# Editing a nanobody against a Myb/SANT-like domain

The target was a Myb/SANT-like domain-containing protein from the BOP clade.

Target sequence: MAVDGGHGGGNHPLRWTSPMSGFMLRRFVELIAGGVKTEKGFKEVHLNQVAKNCSEHFGLSIIGTQVYNHLRKWRARWVKISKLWDISGSLWDDNNYVISLEEENYLGHIKDHPKDVEYLNVPLENYVQMLAIFGSGIATEGMQ

Starting nanobody, numbered sequentially along the chain: EVQLVESGGGLVQAGGSLRLSCVASGINSRMFVIAWYRQPPGNERDWVATIILGLIYYADSVKGRFTVSRDNAKNTLYLQMNSLEPEDTATYYCWDHIKQIWGQGTLVTVSS

Here is the predicted structure of the unmutated complex.
């Protein structure tokens, strides 16, 4: 949803810090763990609850649409990670959550895809949370 | 095809203990998000506990009495149930959230 600047809560895009993102994602993980069904995505009531949790914890005025938009950014990161698992020569380090490439393959990949530096040969931020929240979507798409 | 098979159910007196197992077959030990649910006679399935890799979550009604653990080498999830009460009587199911599949269930009966 675009913010048009006339909206009291939407005039300044919320800046999500790493602690804020982690906190938000953990609240969604708790919903998943408790059995919230997500076959059609999270409902507005879930987004508003997470927004309330974030607002109370950080002393901010965060609303459901801001949570929704930020969650979509993390979904996009998960999609990227899922694609990088399939590139030739990649290896998965299940202890440190690293998609690794040998130096020659890494440099070749980054030459063509410079934005992938944040996903390769580094620990993936919030991997467990993303797996819990988004992992079933990959399975339902017939990726196996 | 992934299949989940629960075992370890049975009859136990109140105050007793049981350990349930859920074994995944047909696929490797990547049970990333697995849960225990239970269905009391004549009721809907209730959430019991979930393990997400190394993170464990419990329903309030079982917190402190039930413990979830996992053996990745055996593709097995465990539910250790202590201080059992008659209200814990139910068919217990494991659920793989990623694969969206249920096990067949194992019956636990707690007598007073």
């Amino acid at each position: 949803m675009a913010v048009d600047g006339g909206h009291g809560g939407g005039n300044h895009p919320l800046r999500w810090t790493s602690p804020m993102s982690g906190f938000m994602l953990r609240r969604f993980v708790e919903l998943i763990a408790g059995g919230v069904k997500t076959e059609k995505g999270f409902k507005e009531v879930h987004l508003n609850q997470v927004a309330k949790n974030c607002s109370e914890h950080f002393g901010l005025s965060i609303i459901g649409t801001q949570v929704y938009n930020h969650l979509r950014k993390w979904r996009a990161r998960w999609v990227k990670i899922s694609k990088l698992w399939d590139i030739s020569g990649s290896l998965w380090d299940d202890n440190n959550y690293v998609i690794s490439l040998e130096e020659e393959n890494y440099l070749g990949h980054i030459k063509d895809h410079p934005k992938d530096v944040e996903y390769l040969n580094v620990p993936l931020e919030n991997y467990v949370q993303m797996l819990a929240i988004f992992g079933s979507g990959i399975a339902t798409e017939g990726m196996q | 095809e992934v299949q989940l098979v629960e075992s370890g159910g049975g009859l136990v007196q109140a105050g007793g203990s049981l350990r349930l197992s859920c074994v995944a077959s047909g696929i490797n030990s990547r049970m990333f998000v697995i849960a225990w649910y239970r269905q009391p006679p004549g009721n809907e399935r209730d959430w019991v506990a979930t393990i997400i890799l190394g993170l464990i979550y419990y329903a309030d009604s079982v917190k402190g009495r039930f413990t979830v653990s996992r053996d990745n080498a055996k593709n097995t999830l465990y539910l250790q149930m202590n201080s059992l009460e008659p209200e814990d009587t139910a068919t217990y199911y494991c659920w793989d959230h990623i694969k969206q599949i249920w096990g067949q269930g194992t019956l636990v009966t707690v007598s007073s």

All the structures and binding outcomes that follow came from calculation, and none was measured.

## Step 1: N28G and F32L

We began in the nanobody's CDR1 with N28G and F32L, and the predicted binding was essentially unchanged. Position 28 had no stable contact with the target as either asparagine or glycine. At position 32, phenylalanine had rested against target L131, and leucine did the same, suggesting that this hydrophobic contact did not require a ring. The starting design remained the parent sequence.

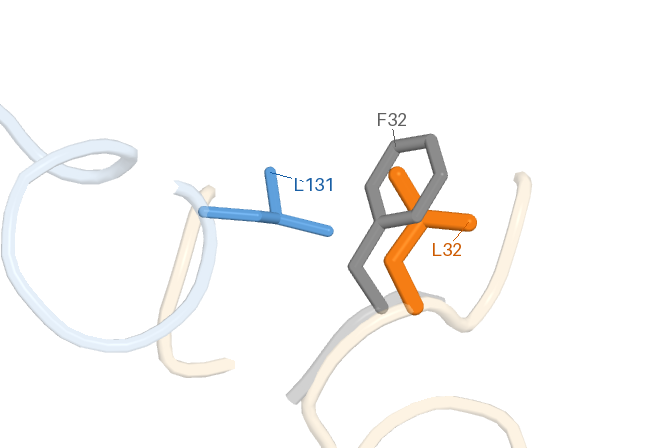
F32L beside target L131, with the old side chain in gray, the new one in orange and the target in blue. Dashes in these pictures mark polar contacts in a single prediction; the description keeps to bonds found in a majority of the models.

## Step 2: I98W

I98W, in CDR3, brought a large predicted loss. The isoleucine had lain against target G135 and S136, small residues that let a side chain come close to their helix. With tryptophan, the nanobody could no longer be placed reliably on the target. Perhaps the broad, rigid indole did not fit where a compact branched group had. The parent sequence kept I98.

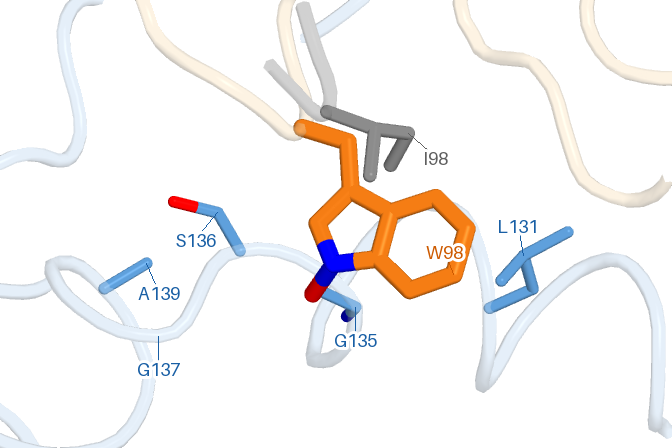
I98W with target L131, G135, S136, G137 and A139.

## Step 3: T50I, I98V and K99R

The combination of T50I in CDR2 with I98V and K99R in CDR3 was strongly disfavored by the calculation. Nanobody T50 had packed against target A33 and hydrogen-bonded to its backbone, whereas K99 had no lasting contact. Isoleucine lacks threonine's hydroxyl, and valine at 98 offers one carbon fewer to target G135 and S136. Either change could have mattered, but no dependable complex emerged to examine, and all three edits were dropped.

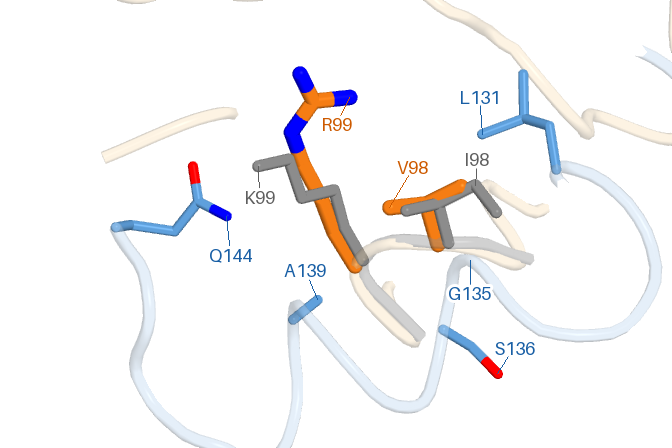
I98V and K99R near target L131, G135 and S136, with the variant laid onto the parent sequence's pose.

## Step 4: M31I and I34M

Two CDR1 edits, M31I and I34M, together produced a predicted gain. Neither methionine 31 nor isoleucine 34 had held a steady contact. The new I31 reached target L131, while M34 still did not engage the target.

The neighborhood shifted too. Nanobody V33 met target L131 and nanobody Q100 met target S136, while nanobody Y57 lost its contact with target E30. Gathering more nonpolar surface around that leucine may have helped, although the two edits could not be credited separately. Both entered the parent sequence.

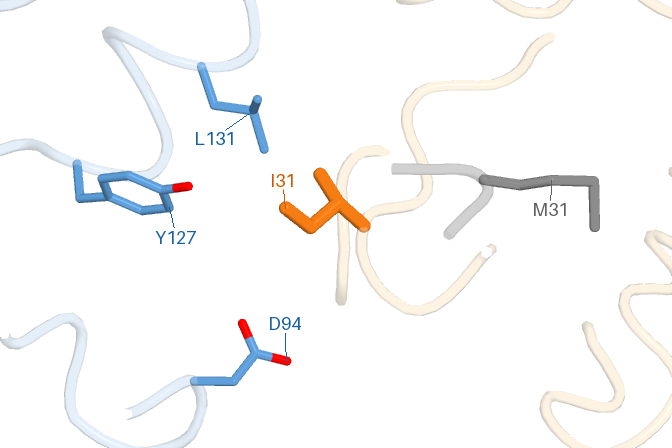
M31I near target D94, Y127 and L131, with the old binder laid onto the new pose.

## Step 5: V33Y and Y57W

With V33Y in CDR1 and Y57W in CDR2, the nanobody was predicted to bind far more weakly. Its V33 had sat against target L131, and its Y57 against target V29 and A33. Both edits enlarged side chains that already touched the target, so crowding was one possible explanation. The variant's placement was too uncertain to tell which was responsible, and we kept the parent sequence.

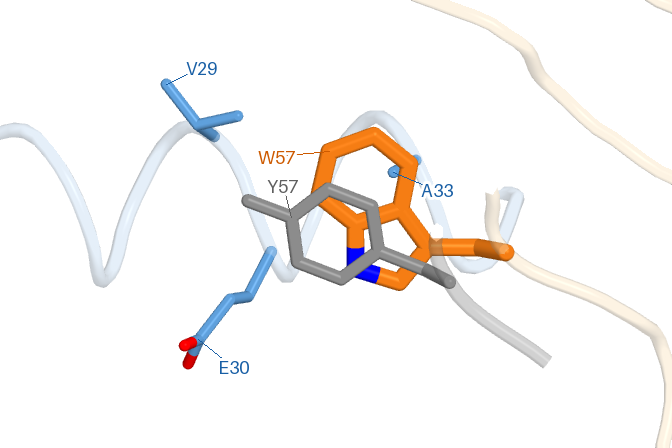
Y57W with target V29, E30 and A33.

## Step 6: F32L

F32L returned, this time alone, and outperformed the parent sequence in silico. In this background the CDR1 phenylalanine no longer had a stable contact, and the leucine only grazed target L131 and M143. Such light contacts explained little. Since the same edit had made no difference alongside N28G in step 1, its value may have depended on the surrounding loop, which now held I31 and M34. L32 was carried forward.

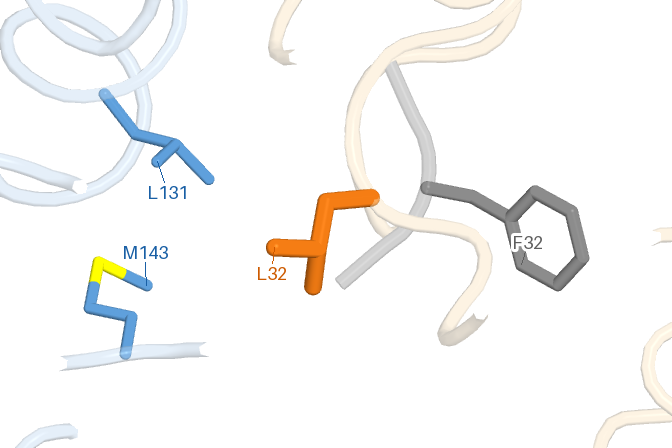
F32L with target L131 and M143.

## Step 7: V33P and Y57K

Next came V33P and Y57K, a pair computed to be highly unfavorable. The nanobody's valine had covered target L131, and its tyrosine had covered target V29 and A33. Proline restricts the backbone and removes an amide hydrogen, while lysine replaces a flat ring with a flexible, charged chain. Either might have disturbed these nonpolar contacts, but the calculation found no trustworthy binding arrangement. Neither edit was kept.

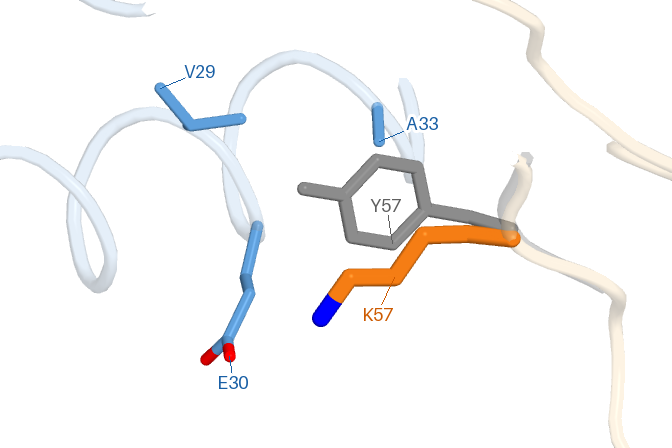
Y57K near target V29, E30 and A33, with the variant laid onto the parent sequence's pose.

## Step 8: N28G

On its own, N28G left the predicted binding about where it was. The CDR1 asparagine had just brushed target Q144, at the end of the chain, and glycine gave up that touch. The contact therefore seemed to be worth little. With no advantage to the edit, the parent sequence retained N28.

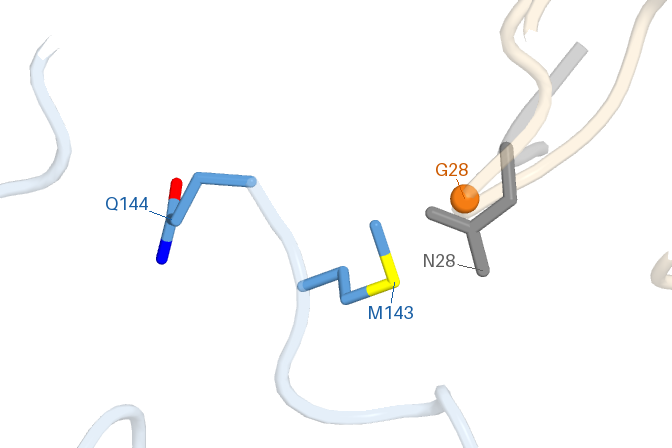
N28G with target M143 and Q144.

## Step 9: S29A, I56L and K99R

S29A in CDR1, I56L in CDR2 and K99R in CDR3 were jointly favored by the calculation. None of these positions held a persistent contact with the target before or after, so the contacts did not explain the gain. All three were conservative substitutions that might have adjusted the loops indirectly. We also learned that K99R, part of the set in step 3, could be tolerated in different company. All three joined the parent sequence.

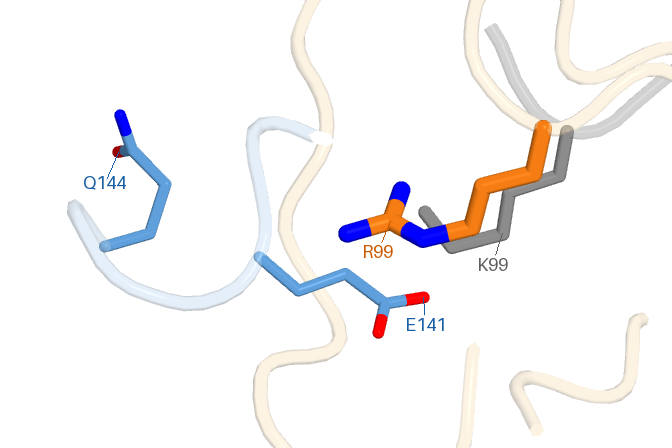
K99R with target E141 and Q144.

## Step 10: T50P, I98F and Q100L

A steep predicted loss followed T50P in CDR2 with I98F and Q100L in CDR3. In the parent sequence, T50 hydrogen-bonded to the backbone of target A33, I98 lay against target L131 and G135, and Q100 rested on target S136. The edits removed a hydroxyl, introduced a ring and replaced a polar amide all at once. With no credible complex to inspect, we could not divide the blame, and the set was discarded.

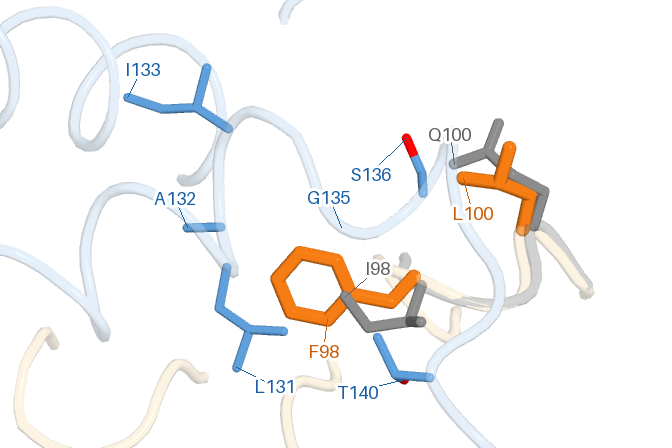
I98F and Q100L near target L131, G135 and S136, with the variant laid onto the parent sequence's pose.

## Step 11: R30T, T50L and L53Y

The variant carrying R30T, T50L and L53Y underperformed badly in silico. Nanobody R30, in CDR1, had formed a salt bridge with target D94 at the outset, but by now only skimmed it. The CDR2 edits struck more substantial contacts: T50 with its hydrogen bond to target A33, and L53 nestled among target Y97, V128 and L131. Leucine could not offer a side-chain hydrogen bond, and tyrosine may have fitted that hydrophobic cluster poorly. The binding geometry was left unresolved, and the parent sequence stood.

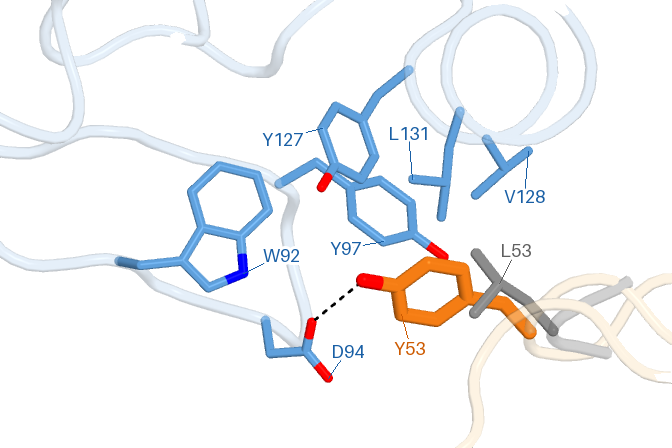
L53Y among target W92, D94, Y97, Y127, V128 and L131.

## Step 12: N28R, L53F and Y57M

N28R, L53F and Y57M together were predicted to bind much more weakly. Nanobody position 28 stayed clear of the target. F53 kept the leucine's contacts with target V128 and L131 but lost Y97, while M57 kept target A33 and added E30.

Elsewhere, nanobody W47 picked up target G35 and nanobody I52 picked up target A33, but nanobody V33 left target L131. One reading was that the nanobody had shifted, trading well-fitted hydrophobic contacts for less useful ones. No single edit could be held responsible, and none was retained.

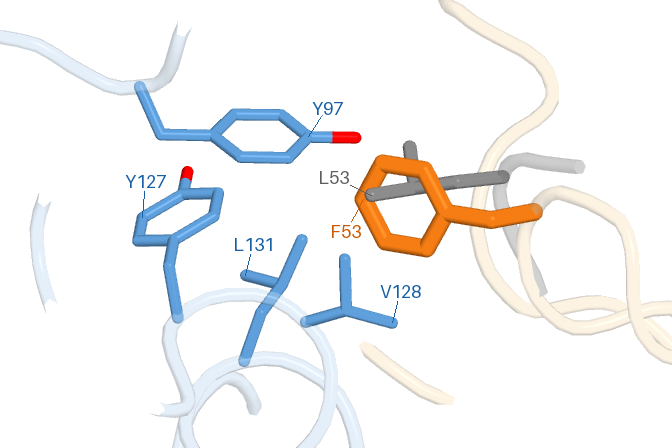
L53F with target Y97, Y127, V128 and L131.

## Step 13: I98H

The single edit I98H was heavily disfavored by the calculation. Yet histidine kept the isoleucine's contacts with target L131 and G135, added S136, and hydrogen-bonded to the backbone of L131. Nanobody L32 and L55 also settled against target L131 and V128, respectively.

Against that, nanobody V33 lost target L131, and nanobody H97 exchanged its hydrogen bond to the backbone of target A132 for one to target T38. The new contacts were no guide to the outcome. As with tryptophan, a ring may have suited this site less well than isoleucine's particular shape, and partly burying a polar group may have added a cost. I98 stayed.

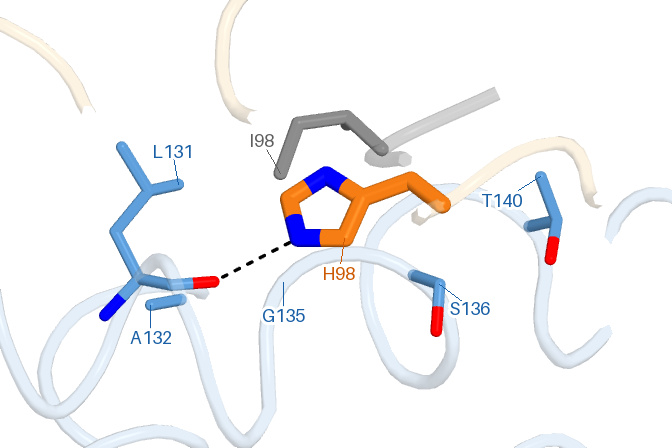
I98H with target L131, A132, G135, S136 and T140.

## Step 14: N28D

With N28D, the nanobody was predicted to bind more tightly. The CDR1 asparagine had no regular contact in this parent sequence, and aspartate made only a glancing one with target M143. The two side chains are nearly the same size, so the new negative charge may have influenced the loop or the wider electrostatics. No salt bridge appeared, however, and the contacts left the gain unexplained. D28 became part of the parent sequence.

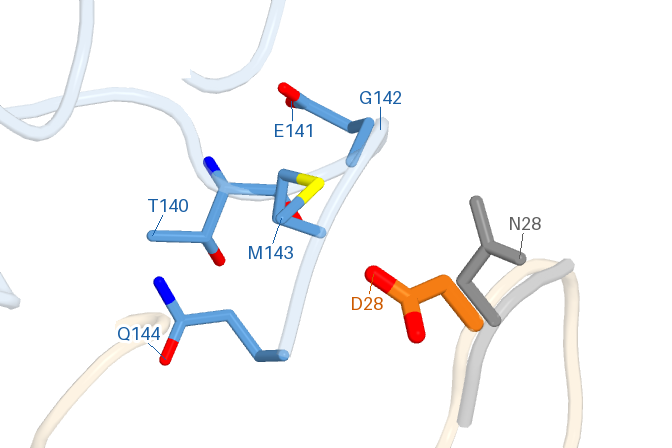
N28D beside target T140, E141, G142, M143 and Q144.

## Step 15: L53R, L55Q and Y57V

Three CDR2 edits, L53R, L55Q and Y57V, gave a large predicted loss. R53 formed a salt bridge with target D94 and still lay against target V128 and L131, but it lost Y97. Q55 gave up the leucine's faint touch on target V128, V57 kept target A33, and nanobody V33 gained target A132.

The salt bridge was not enough to rescue this set. Both here and in step 12, replacing L53 had cost the contact with target Y97, which hinted that leucine's fit mattered. Position 57 had changed both times too, so that remained an inference. We kept the parent sequence.

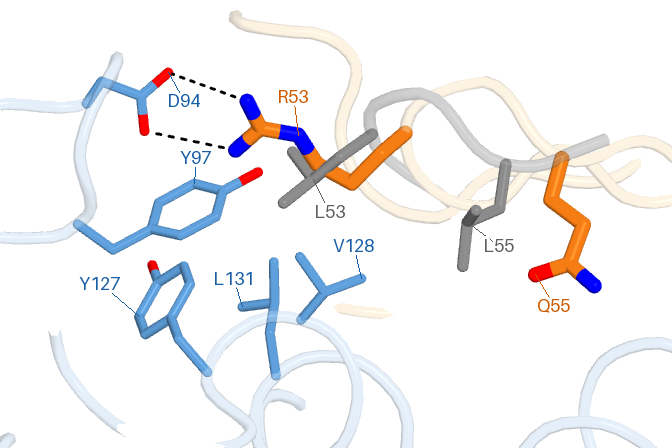
L53R and L55Q with target D94, Y97, Y127, V128 and L131.

## Step 16: V33S and Y57R

V33S with Y57R fell far short of the parent sequence in silico. Nanobody V33 and Y57 had rested on target L131 and A33, respectively. A small polar serine and a charged arginine were plausibly poor partners for those nonpolar groups, and the calculation could not settle on a bound structure. Because position 33 had only ever changed together with 57, their contributions stayed entangled. Both edits were set aside.

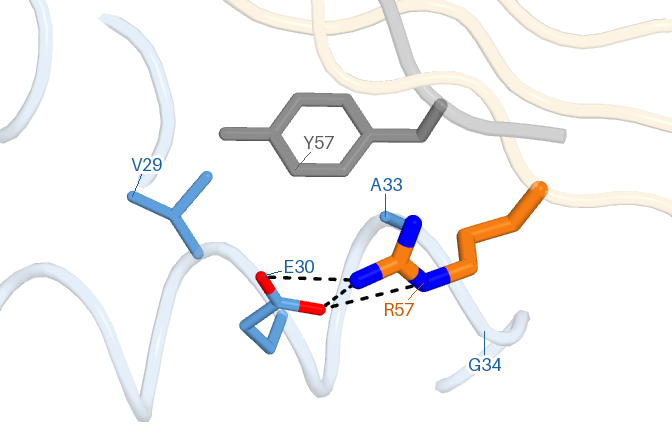
Y57R with target V29, E30, A33 and G34.

## Step 17: I52L, L55V and I98L

I52L and L55V in CDR2, with I98L in CDR3, were computed to be strongly unfavorable. Locally, little seemed to change. L52 kept target A132 and added V29, L98 kept target L131 and G135, and V55 lost only a marginal contact with target V128.

The wider effects were more telling. Although nanobody W47 gained target G35, nanobody L53 lost target Y97 and L131, and nanobody V33 also lost L131. Changing the branching and length of these side chains may have displaced their neighbors, even with hydrophobic character preserved. The parent sequence was unchanged.

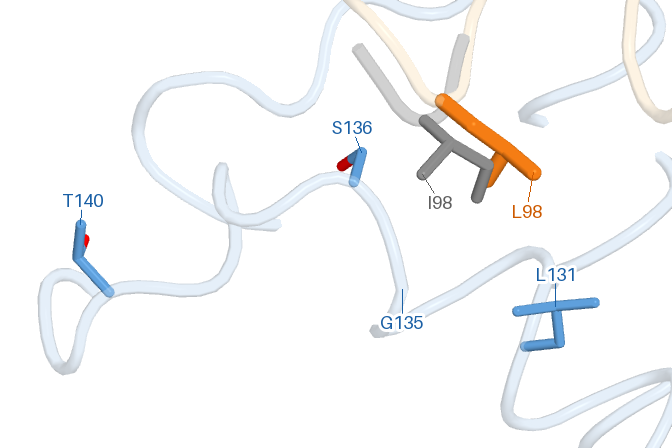
I98L with target L131, G135, S136 and T140.

## Step 18: T50N

T50N was sharply disfavored by the calculation. The CDR2 threonine had both packed against target A33 and hydrogen-bonded to its backbone, and with asparagine no reliable complex was obtained. This edit isolated position 50, which had also changed in steps 3, 10 and 11. Asparagine can form hydrogen bonds, so polarity alone seemed insufficient. The site probably needed threonine's compact pairing of a hydroxyl and a methyl group, and T50 was retained.

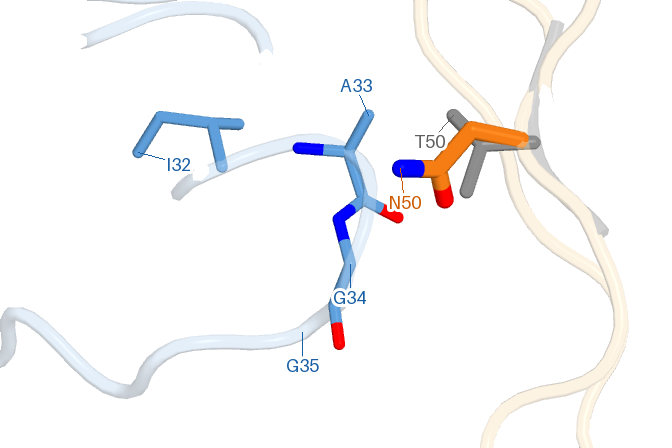
T50N near target I32, A33, G34 and G35, with the variant laid onto the parent sequence's pose.

## What this target wants from a binder

The best design was the parent sequence established in step 14, carrying N28D, S29A, M31I, F32L, I34M, I56L and K99R. It was predicted to bind far more tightly than the starting nanobody, with a confidently modelled interface.

Final nanobody: EVQLVESGGGLVQAGGSLRLSCVASGIDARILVMAWYRQPPGNERDWVATIILGLLYYADSVKGRFTVSRDNAKNTLYLQMNSLEPEDTATYYCWDHIRQIWGQGTLVTVSS

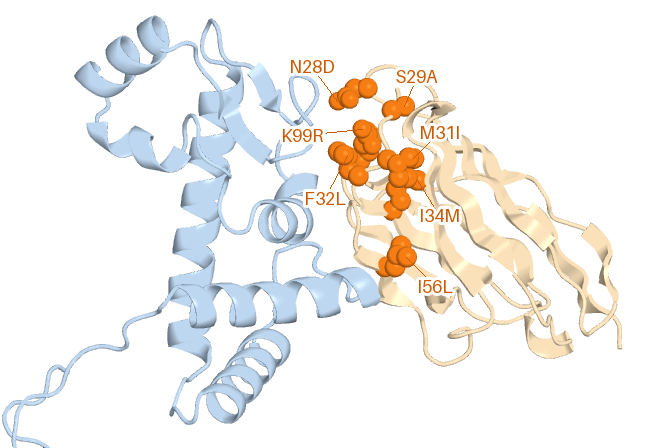
The whole final complex, with the target in pale blue, the binder in pale orange and the side chains that differ from the start as orange spheres.

The predictions favored a close, largely hydrophobic fit to two helical stretches of the target. On the first, nanobody W47, in the framework, and T50 each packed against target A33 and hydrogen-bonded to its backbone. W47 also covered target G34, nanobody Y57 rested on target A33, and nanobody H97 lay against target I32. Threonine was favored at 50, while W47 and H97 were never varied.

On the second stretch, the predictions favored branched aliphatic side chains. Nanobody V33, L53 and I98 converged on target L131, with L53 extending to target V128 and the nearby strand residue Y97, and I98 to target G135. Nanobody I52 packed against target A132, H97 hydrogen-bonded to that residue's backbone, and Q100 met target S136.

The calculation argued most directly against asparagine at nanobody position 50 and tryptophan or histidine at 98. Every variant that changed V33, I52, L53 or Y57 also brought a large predicted loss, though always with several edits at once, and an added hydrogen bond or salt bridge was no guarantee of a gain. What the predictions favored was keeping those central side chains intact and making modest substitutions around them, chiefly in CDR1.